The target is dihydroneopterin aldolase from an archaeon, and the binder is a designed miniprotein of 93 residues.

Target sequence: MDKIILQECSFQAHIGVSDDERNTKQEILIDIELHTDITKAAESDNIDDTINYSAVHSLIKEKIDEKPYKLLETLAEELVTTLFTQFSVEKVTIRVMKSLPKKNIKYAAVEIERAK

Starting binder sequence: GLSRAEQLAEAKERRGDLIQALKNRKKNLKNLKRELPENIAEYANSGGSSGRERRRIKRSIRRLKELIPLTKAAIVTTKAKLVATRARIAALS

Folding the sequences together gives this model.
Amino acid sequence: MDKIILQECSFQAHIGVSDDERNTKQEILIDIELHTDITKAAESDNIDDTINYSAVHSLIKEKIDEKPYKLLETLAEELVTTLFTQFSVEKVTIRVMKSLPKKNIKYAAVEIERAK
Amino acid sequence: GLSRAEQLAEAKERRGDLIQALKNRKKNLKNLKRELPENIAEYANSGGSSGRERRRIKRSIRRLKELIPLTKAAIVTTKAKLVATRARIAALS
């Protein structure tokens, strides 16, 4: 199965278990794989036959901006669900990453994979 | 922070994003509504298939039944956001 990949998409999010962390925007990075057949788009060279990268980015930004989140797991699951409402894809892999510099961890992440 | 001009530009960009999201969701809903009866027919014709393949088709049917109402709800929400965004553009203009 072919896939479309967006790597290291940066967003500002209100996310964290503690109230203090969640009340301040912080950078998160999101990696996305959209598993879909790209043959029609490759043949037609028409944007309408593929998944527009900008539309994916905008959808994620809209979801992140809707509300604060406590857990990376919750955000990841909601993003996958909303991706399935907008795009015809067979499978989505998403990794949501948060920096933990005070713990000498470059990123802590949740990665989930969901099929249609 | 943002100036009125910057707020207007941001709202116009969001309007374009919401128009595109609405188009995508309407197209996806049409695809999902087509795929559901196709998968139901595939399952009905799968008597000679492996148990794994039959379970895969059954999961697909369940997922399509879940996604159709979710996609309909997302269309309603997108339309409401678009109305609100257009009103904001008018107010900033």

The structures and the effects of mutations described here were all computed, not measured, so experiments might tell a different story.

The first mutant, N28D/L70F, changed one residue in each of the binder's two interface helices, N28 in helix 1 and L70 in helix 2. Compared with the reference, which was then the starting design, it was predicted to destabilize the complex strongly. In the reference, the N28 side chain hydrogen-bonded to the backbone of the target's F84 and T85 and packed against Q86, while L70 made only slight contact with T81 and T85. For the mutant, the model settled on no reliable placement of the binder, so no new contacts could be read. Aspartate is close to asparagine in size but is negatively charged and lacks the amide, which may suit this stretch of target backbone less well. Because L70F came along with it, the loss cannot be pinned on either mutation. The reference was unchanged.

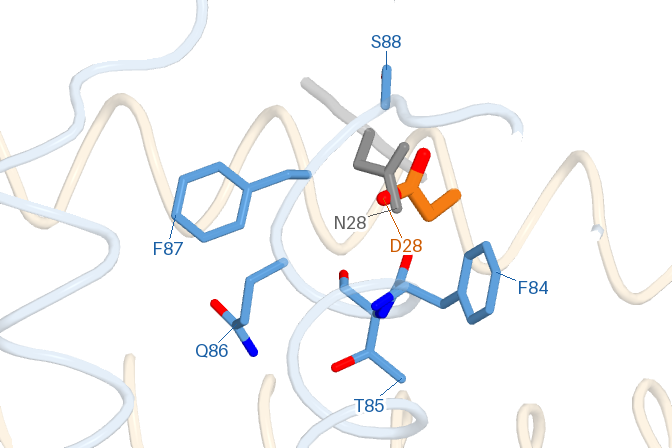
Close-up of N28D near the target's F84, T85, Q86, F87 and S88, with the old side chain in gray, the new one in orange and the target's residues in blue. Throughout, dashed lines are the polar contacts of just the one model drawn; a bond that most other predictions lack is treated as absent in the text.

The next mutant carried a single mutation in helix 1, R25Y. It came out ahead of the reference in the prediction, by a plain margin. R25 had hydrogen-bonded to the target's T82 and T85 and packed on Q86. Y25 gave up those hydrogen bonds and lay against T85 and Q86 instead, while nearby N28 picked up a hydrogen bond to the backbone of S88. A likely reason is that an aromatic ring offers more surface for packing here than the arginine did. R25Y was carried forward, and the design containing it became the reference.

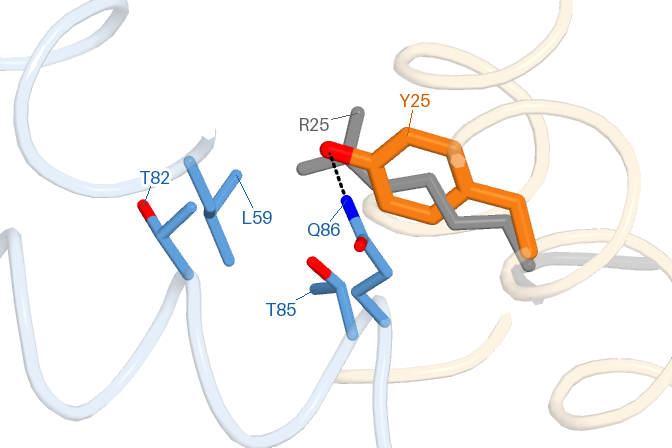
Close-up of R25Y near the target's L59, T82, T85 and Q86.

S60R/L67S altered two positions in helix 2. The result was a predicted loss, plain but not among the largest. S60 had only brushed the target's K116; R60 formed a salt bridge with E90 and packed on K116, although that placed two positive charges close together. L67 had packed on F84 and K116, and S67 kept no steady contact. Around them, R63 and T71 gained hydrogen bonds to the backbone of A115 and T85, while N28 lost its bond to S88 and L64 its packing on K116. The loss of a greasy side chain at position 67 may have outweighed the new salt bridge, but this mutant alone could not show it. The reference stayed as it was.

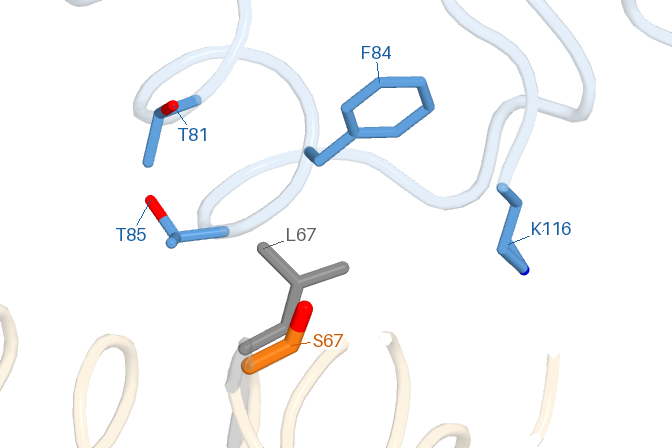
Close-up of L67S near the target's T81, F84, T85 and K116.

R63H, also in helix 2, was tested alone. Its computed effect was close to nil. R63 had packed on the target's F84 and K116, and H63 did the same while adding a hydrogen bond to the backbone of A115. Histidine, smaller but still polar and aromatic, apparently filled the role about as well. The reference was kept.

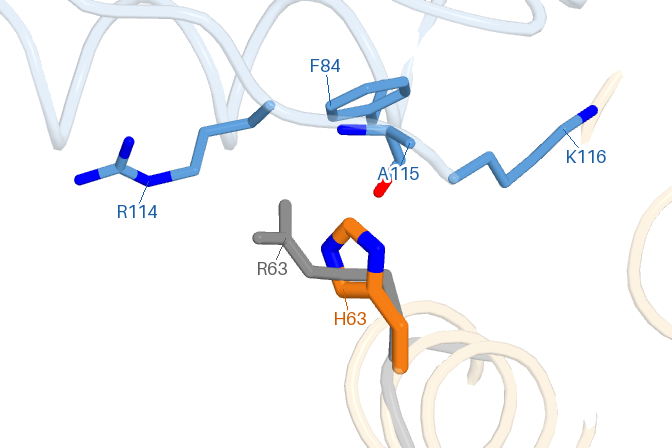
Close-up of R63H near the target's F84, R114, A115 and K116.

D17N/S60R paired a mutation in helix 1 with the arginine already seen at position 60. This mutant was computed to be favorable, a plain gain over the reference. N17 kept what D17 had, a hydrogen bond to the target's S58 and packing against it. R60 again formed a salt bridge with E90 and packed on K116, despite the like charge there. The new salt bridge is the most visible change and may account for the gain, though the removal of a negative charge at position 17 could have contributed. Since S60R had also been present in the losing S60R/L67S mutant, the comparison hints that L67S was the costly half of that pair. Both mutations were carried forward, and the reference now contained R25Y, D17N and S60R.

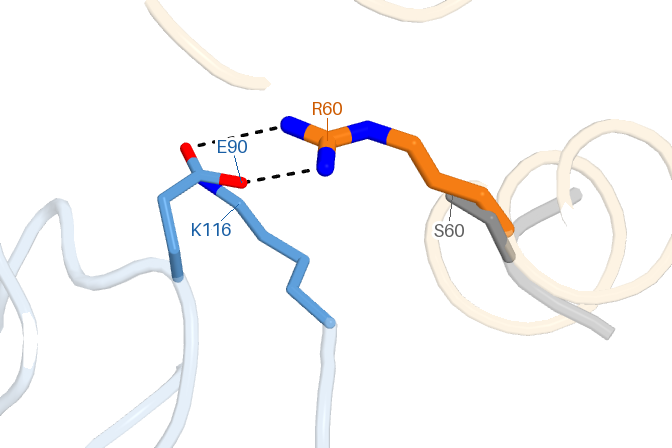
Close-up of S60R near the target's E90 and K116.

Y25N/L67M changed the recently introduced tyrosine in helix 1 and a leucine in helix 2. The mutant fell far behind in the prediction. Y25 had packed on the target's T85 and Q86 and hydrogen-bonded to Q86; N25 kept only a hydrogen bond to the backbone of T85. M67 still packed on F84, but touched T85 in place of K116. N28 also lost its packing on F87 and its bond to the backbone of S88. Asparagine is too small to replace the packing of an aromatic ring, which probably mattered, though the share due to L67M is unknown. The reference did not change.

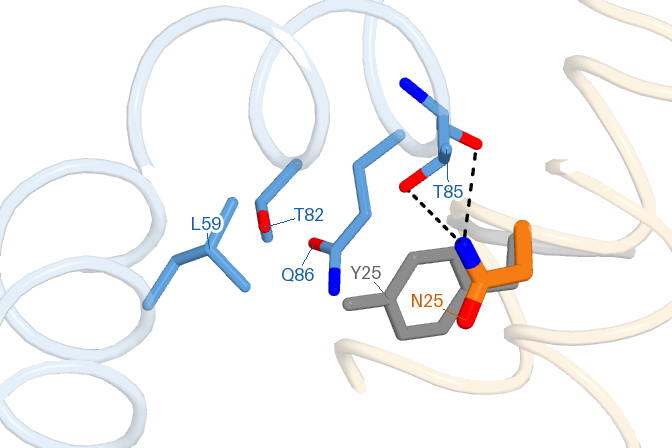
Close-up of Y25N near the target's L59, T82, T85 and Q86.

R63V returned to position 63 in helix 2. Again the prediction showed no real difference. R63 had hydrogen-bonded to the backbone of the target's A115 and packed on A115 and K116, whereas V63 packed only on K116. With both histidine and valine tolerated, the arginine's charge and hydrogen bond seem to contribute little here. The reference remained in place.

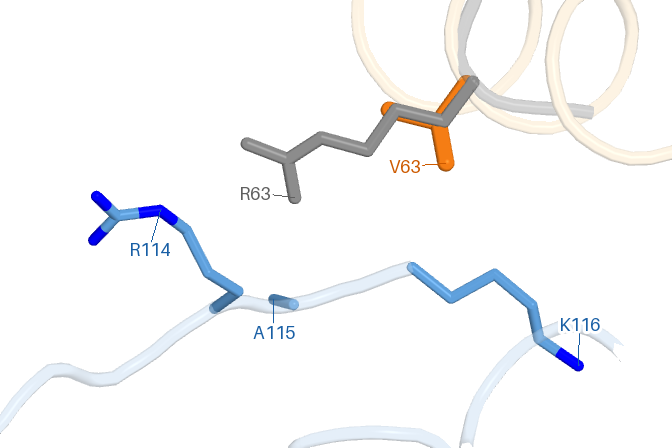
Close-up of R63V near the target's R114, A115 and K116.

A21L/R60E enlarged a small residue in helix 1 and reversed a charge in helix 2. A large predicted loss followed. A21 had only grazed the target's Q86, while L21 packed on A55, S58 and L59, and its backbone hydrogen-bonded to Q86. E60 still lay against K116 but no longer had the salt bridge with E90, a residue of its own charge. Hydrogen bonds from Y25 to Q86, from K27 to the backbone of D48 and from N28 to the backbone of S88 also disappeared. Putting a negative charge near E90 is a plausible cause, but the larger side chain at position 21 may have shared in it. The mutant was set aside.

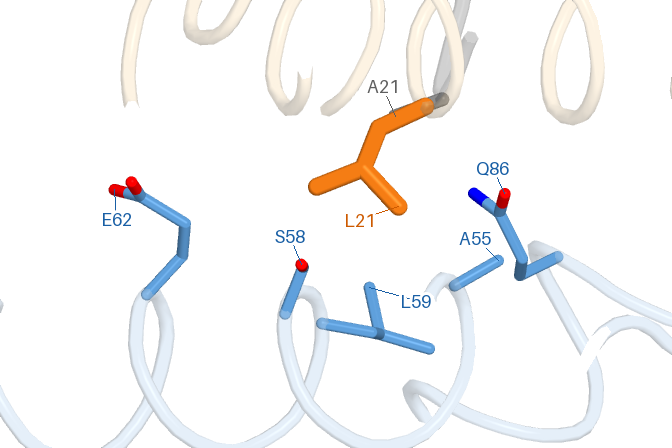
Close-up of A21L near the target's A55, S58, L59, E62 and Q86.

Y25K/N28D changed two neighboring contact positions of helix 1. It was computed to be highly unfavorable. In the reference, Y25 packed on the target's T85 and Q86 and bonded to Q86, while N28 hydrogen-bonded to the backbone of F84, T85 and S88 and packed on Q86 and F87. The model found no dependable placement for the mutant. Lysine lacks tyrosine's ring and aspartate lacks asparagine's amide, so both contacts were probably weakened, in proportions that cannot be known. The reference carried on.

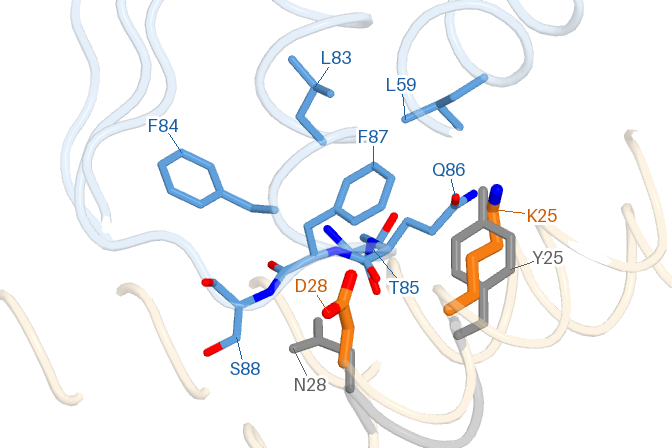
Close-up of Y25K and N28D, with the mutant laid onto the earlier design's pose, near the target's L59, L83, F84, T85, Q86, F87 and S88.

A21F/S49G placed a large ring in helix 1 and changed a residue in the binder's loop. The mutant ranked level with the reference. F21 packed on the target's S58, L59, E62 and Q86, far more than A21 had touched, yet the hydrogen bonds from N17 to S58 and from Y25 to Q86 were lost. Position 49 had no steady contact before or after. The new packing and the lost polar contacts may simply have offset each other. There was no replacement of the reference.

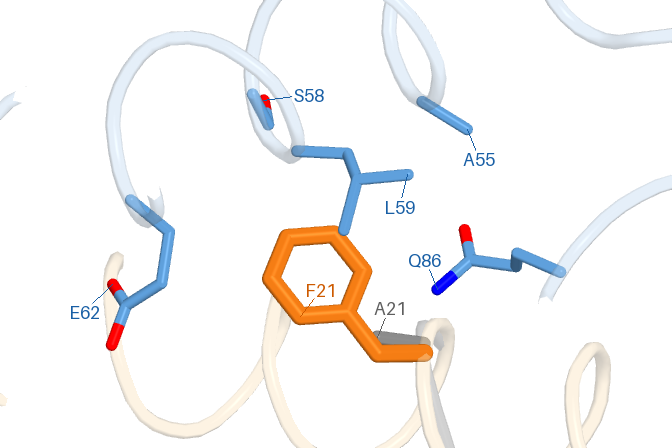
Close-up of A21F near the target's A55, S58, L59, E62 and Q86.

N24Y/R60E combined a new aromatic residue in helix 1 with the charge reversal in helix 2. The prediction was a large loss. N24 had hydrogen-bonded to the target's Q86 and packed on it; Y24 packed on A55 and L59 instead. E60 had no steady contact, so the salt bridge with E90 was gone, and the whole binder shifted on the target. After the shift, the binder's E10 formed a salt bridge with the target's K25, and N17 bonded to the backbone of S58 and packed on K61, but Y25 lost its contacts with T85 and Q86, and K27 its bond to the backbone of D48. Tyrosine's bulk may have forced the shift, and the loss of positive charge at position 60 may have added to the cost. The reference held.

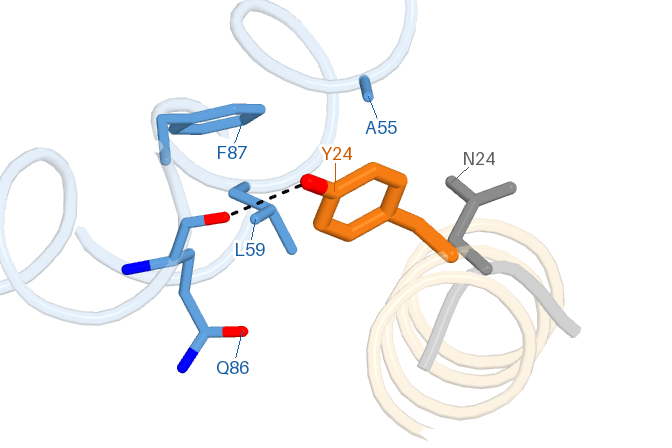
Close-up of N24Y, with the old binder laid onto the new pose, near the target's A55, L59, Q86 and F87.

L64V trimmed a leucine in helix 2. Its predicted effect was negligible. Both L64 and V64 packed on the target's K116, and the two side chains are similar in character, which fits the result. The reference kept its leucine.

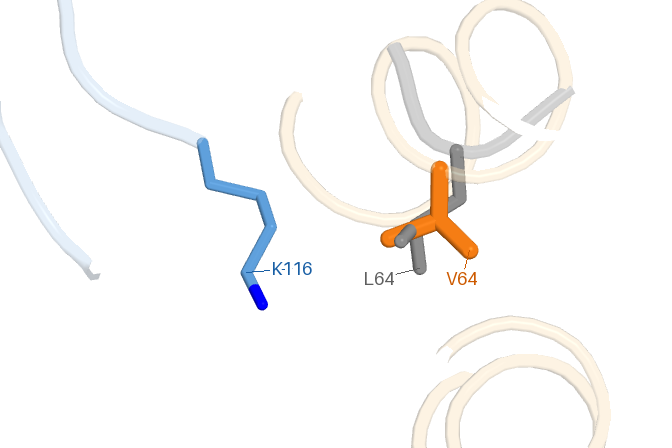
Close-up of L64V near the target's K116.

N31L exchanged a polar residue for a greasy one in helix 1. In the prediction it neither gained nor lost appreciably. N31 and L31 alike made only slight contact with the target's S88, so the change in polarity probably had little to act on. The reference stood.

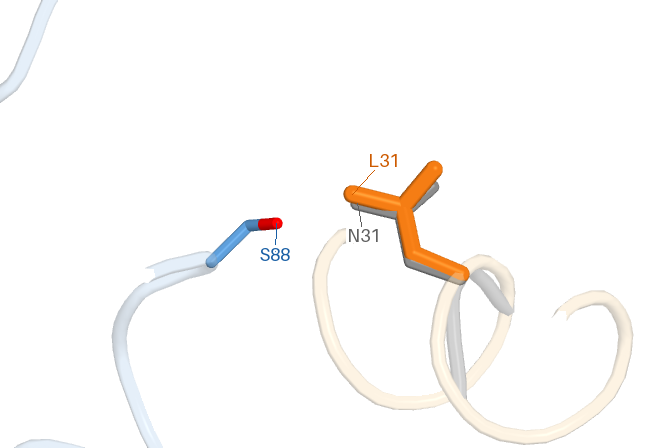
Close-up of N31L near the target's S88.

R60A/L70Y made two changes in helix 2. This mutant was predicted to destabilize the complex by a wide margin. A60 only skimmed the target's K116, and the salt bridge with E90 was lost. Y70 packed on T81 and T85, which L70 had scarcely reached. Elsewhere, N17 lost its bond to S58, Y25 its bond to Q86 and L64 its packing on K116. Alanine is too short and uncharged to pair with E90, which may explain part of the loss, though the bulk of Y70 could have disturbed the fit as well. The reference was retained.

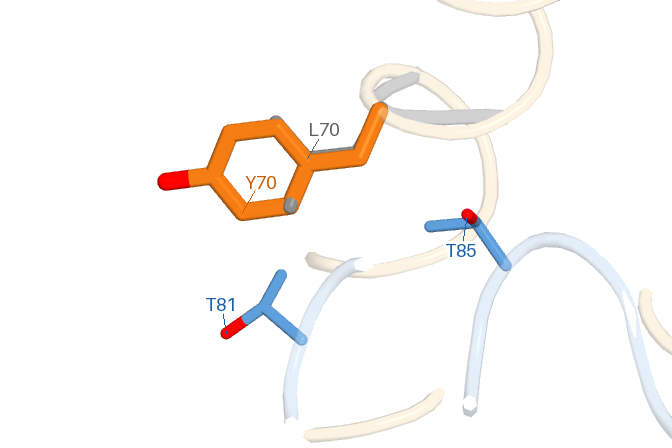
Close-up of L70Y near the target's T81 and T85.

L18M/L32Y changed two leucines in helix 1. The outcome was another large predicted loss. L18 had lightly touched the target's E62, and M18 made no steady contact; L32 had lightly touched K116, and Y32 hydrogen-bonded to the backbone of F84. N28 gained bonds to the backbone of Q86 and F87 but no longer packed on Q86, K27 lost its bond to the backbone of D48, and L67 its packing on K116. With gains and losses on both sides, the contacts do not fully explain so large a drop. The reference was not replaced.

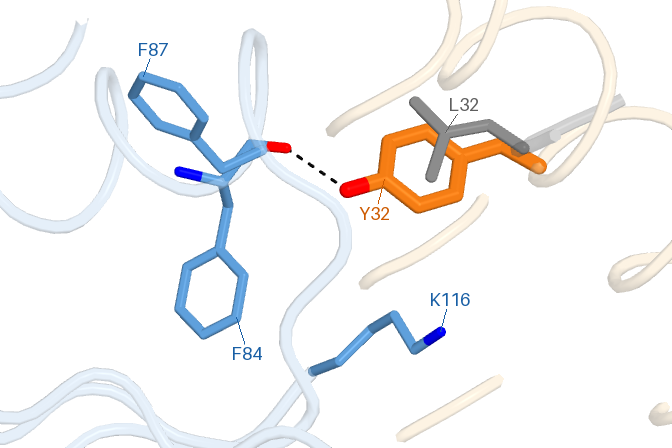
Close-up of L32Y near the target's F84, F87 and K116.

A21K/N28F put a long charged residue and a large ring into helix 1. It came out far behind in the prediction. A21 had touched the target's Q86 only lightly, whereas N28 held the backbone of F84, T85 and S88 and packed on Q86 and F87. No trustworthy placement of the mutant emerged. Phenylalanine cannot make asparagine's side-chain hydrogen bonds, a probable cost, but A21K may also have done harm. The reference persisted.

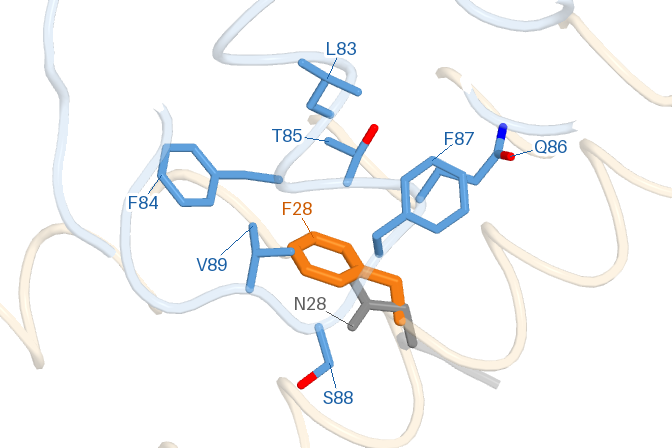
Close-up of N28F, with the mutant laid onto the earlier design's pose, near the target's L83, F84, T85, Q86, F87, S88 and V89.

N28L/E35Q altered two more contact residues of helix 1. The prediction was a severe loss. N28 had the backbone bonds and packing just described, and E35 formed a salt bridge with the target's K116. Once more the model gave no placement that could be relied on. Leucine has no polar group to offer the backbone, and glutamine has no charge to pair with K116, so either mutation could have contributed. The reference was left untouched.

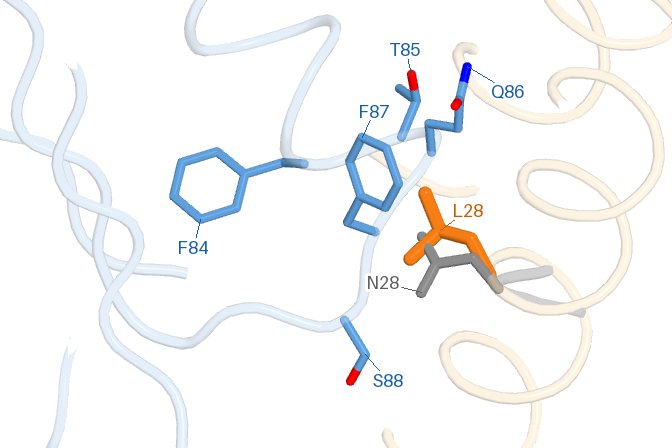
Close-up of N28L, with the mutant laid onto the earlier design's pose, near the target's F84, T85, Q86, F87 and S88.

The best design overall was therefore the reference carrying R25Y, D17N and S60R, which is predicted to bind far better than the starting design.

Final binder sequence: GLSRAEQLAEAKERRGNLIQALKNYKKNLKNLKRELPENIAEYANSGGSSGRERRRIKRRIRRLKELIPLTKAAIVTTKAKLVATRARIAALS

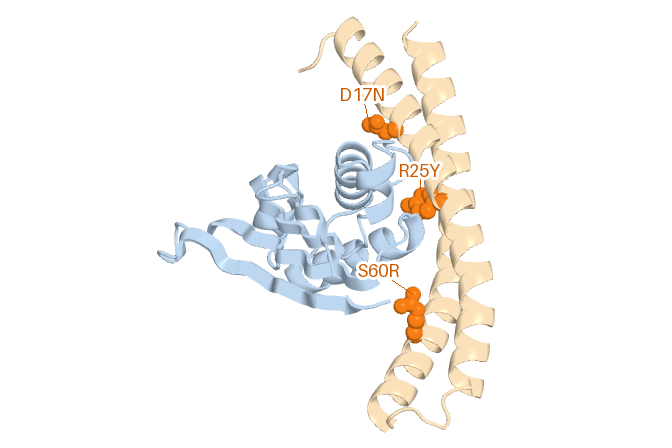
The whole final complex, with the target in pale blue, the binder in pale orange and the side chains that differ from the start as orange spheres.

Taken together, the predictions favor a binder that meets the target's F84–S88 stretch with precise polar contacts and a well-placed ring. Position 28 wants asparagine, whose side chain reaches the backbone of F84, T85 and S88; aspartate, phenylalanine and leucine all accompanied large predicted losses, though always with a second mutation. Position 25 favors tyrosine, which outdid arginine on its own, while asparagine and lysine appeared only in losing pairs. Position 24 seems best left as asparagine, facing Q86, since the one larger replacement came with a shifted pose.

At position 60, a long, positively charged side chain suits E90 even with K116 close by. Arginine entered in a winning pair, and glutamate and alanine occurred only in pairs with large losses. Position 67 probably wants leucine against F84 and K116, as serine and methionine both came in losing pairs. Positions 63, 64 and 31 are more forgiving: the single changes tried there made little difference. Position 21 accepted phenylalanine without a net gain, so added contact alone is no guarantee of a better complex.

Charge matching also runs through the final interface, with R14 and K81 facing the target's E62, K81 also reaching E66, and E35 facing K116. R14 and K81 were never varied, and E35 only alongside N28L, so their importance is an expectation from the contacts. What the predictions advise against is removing the asparagine at 28, the ring at 25 or the positive charge at 60, and adding bulk where it could disturb those contacts.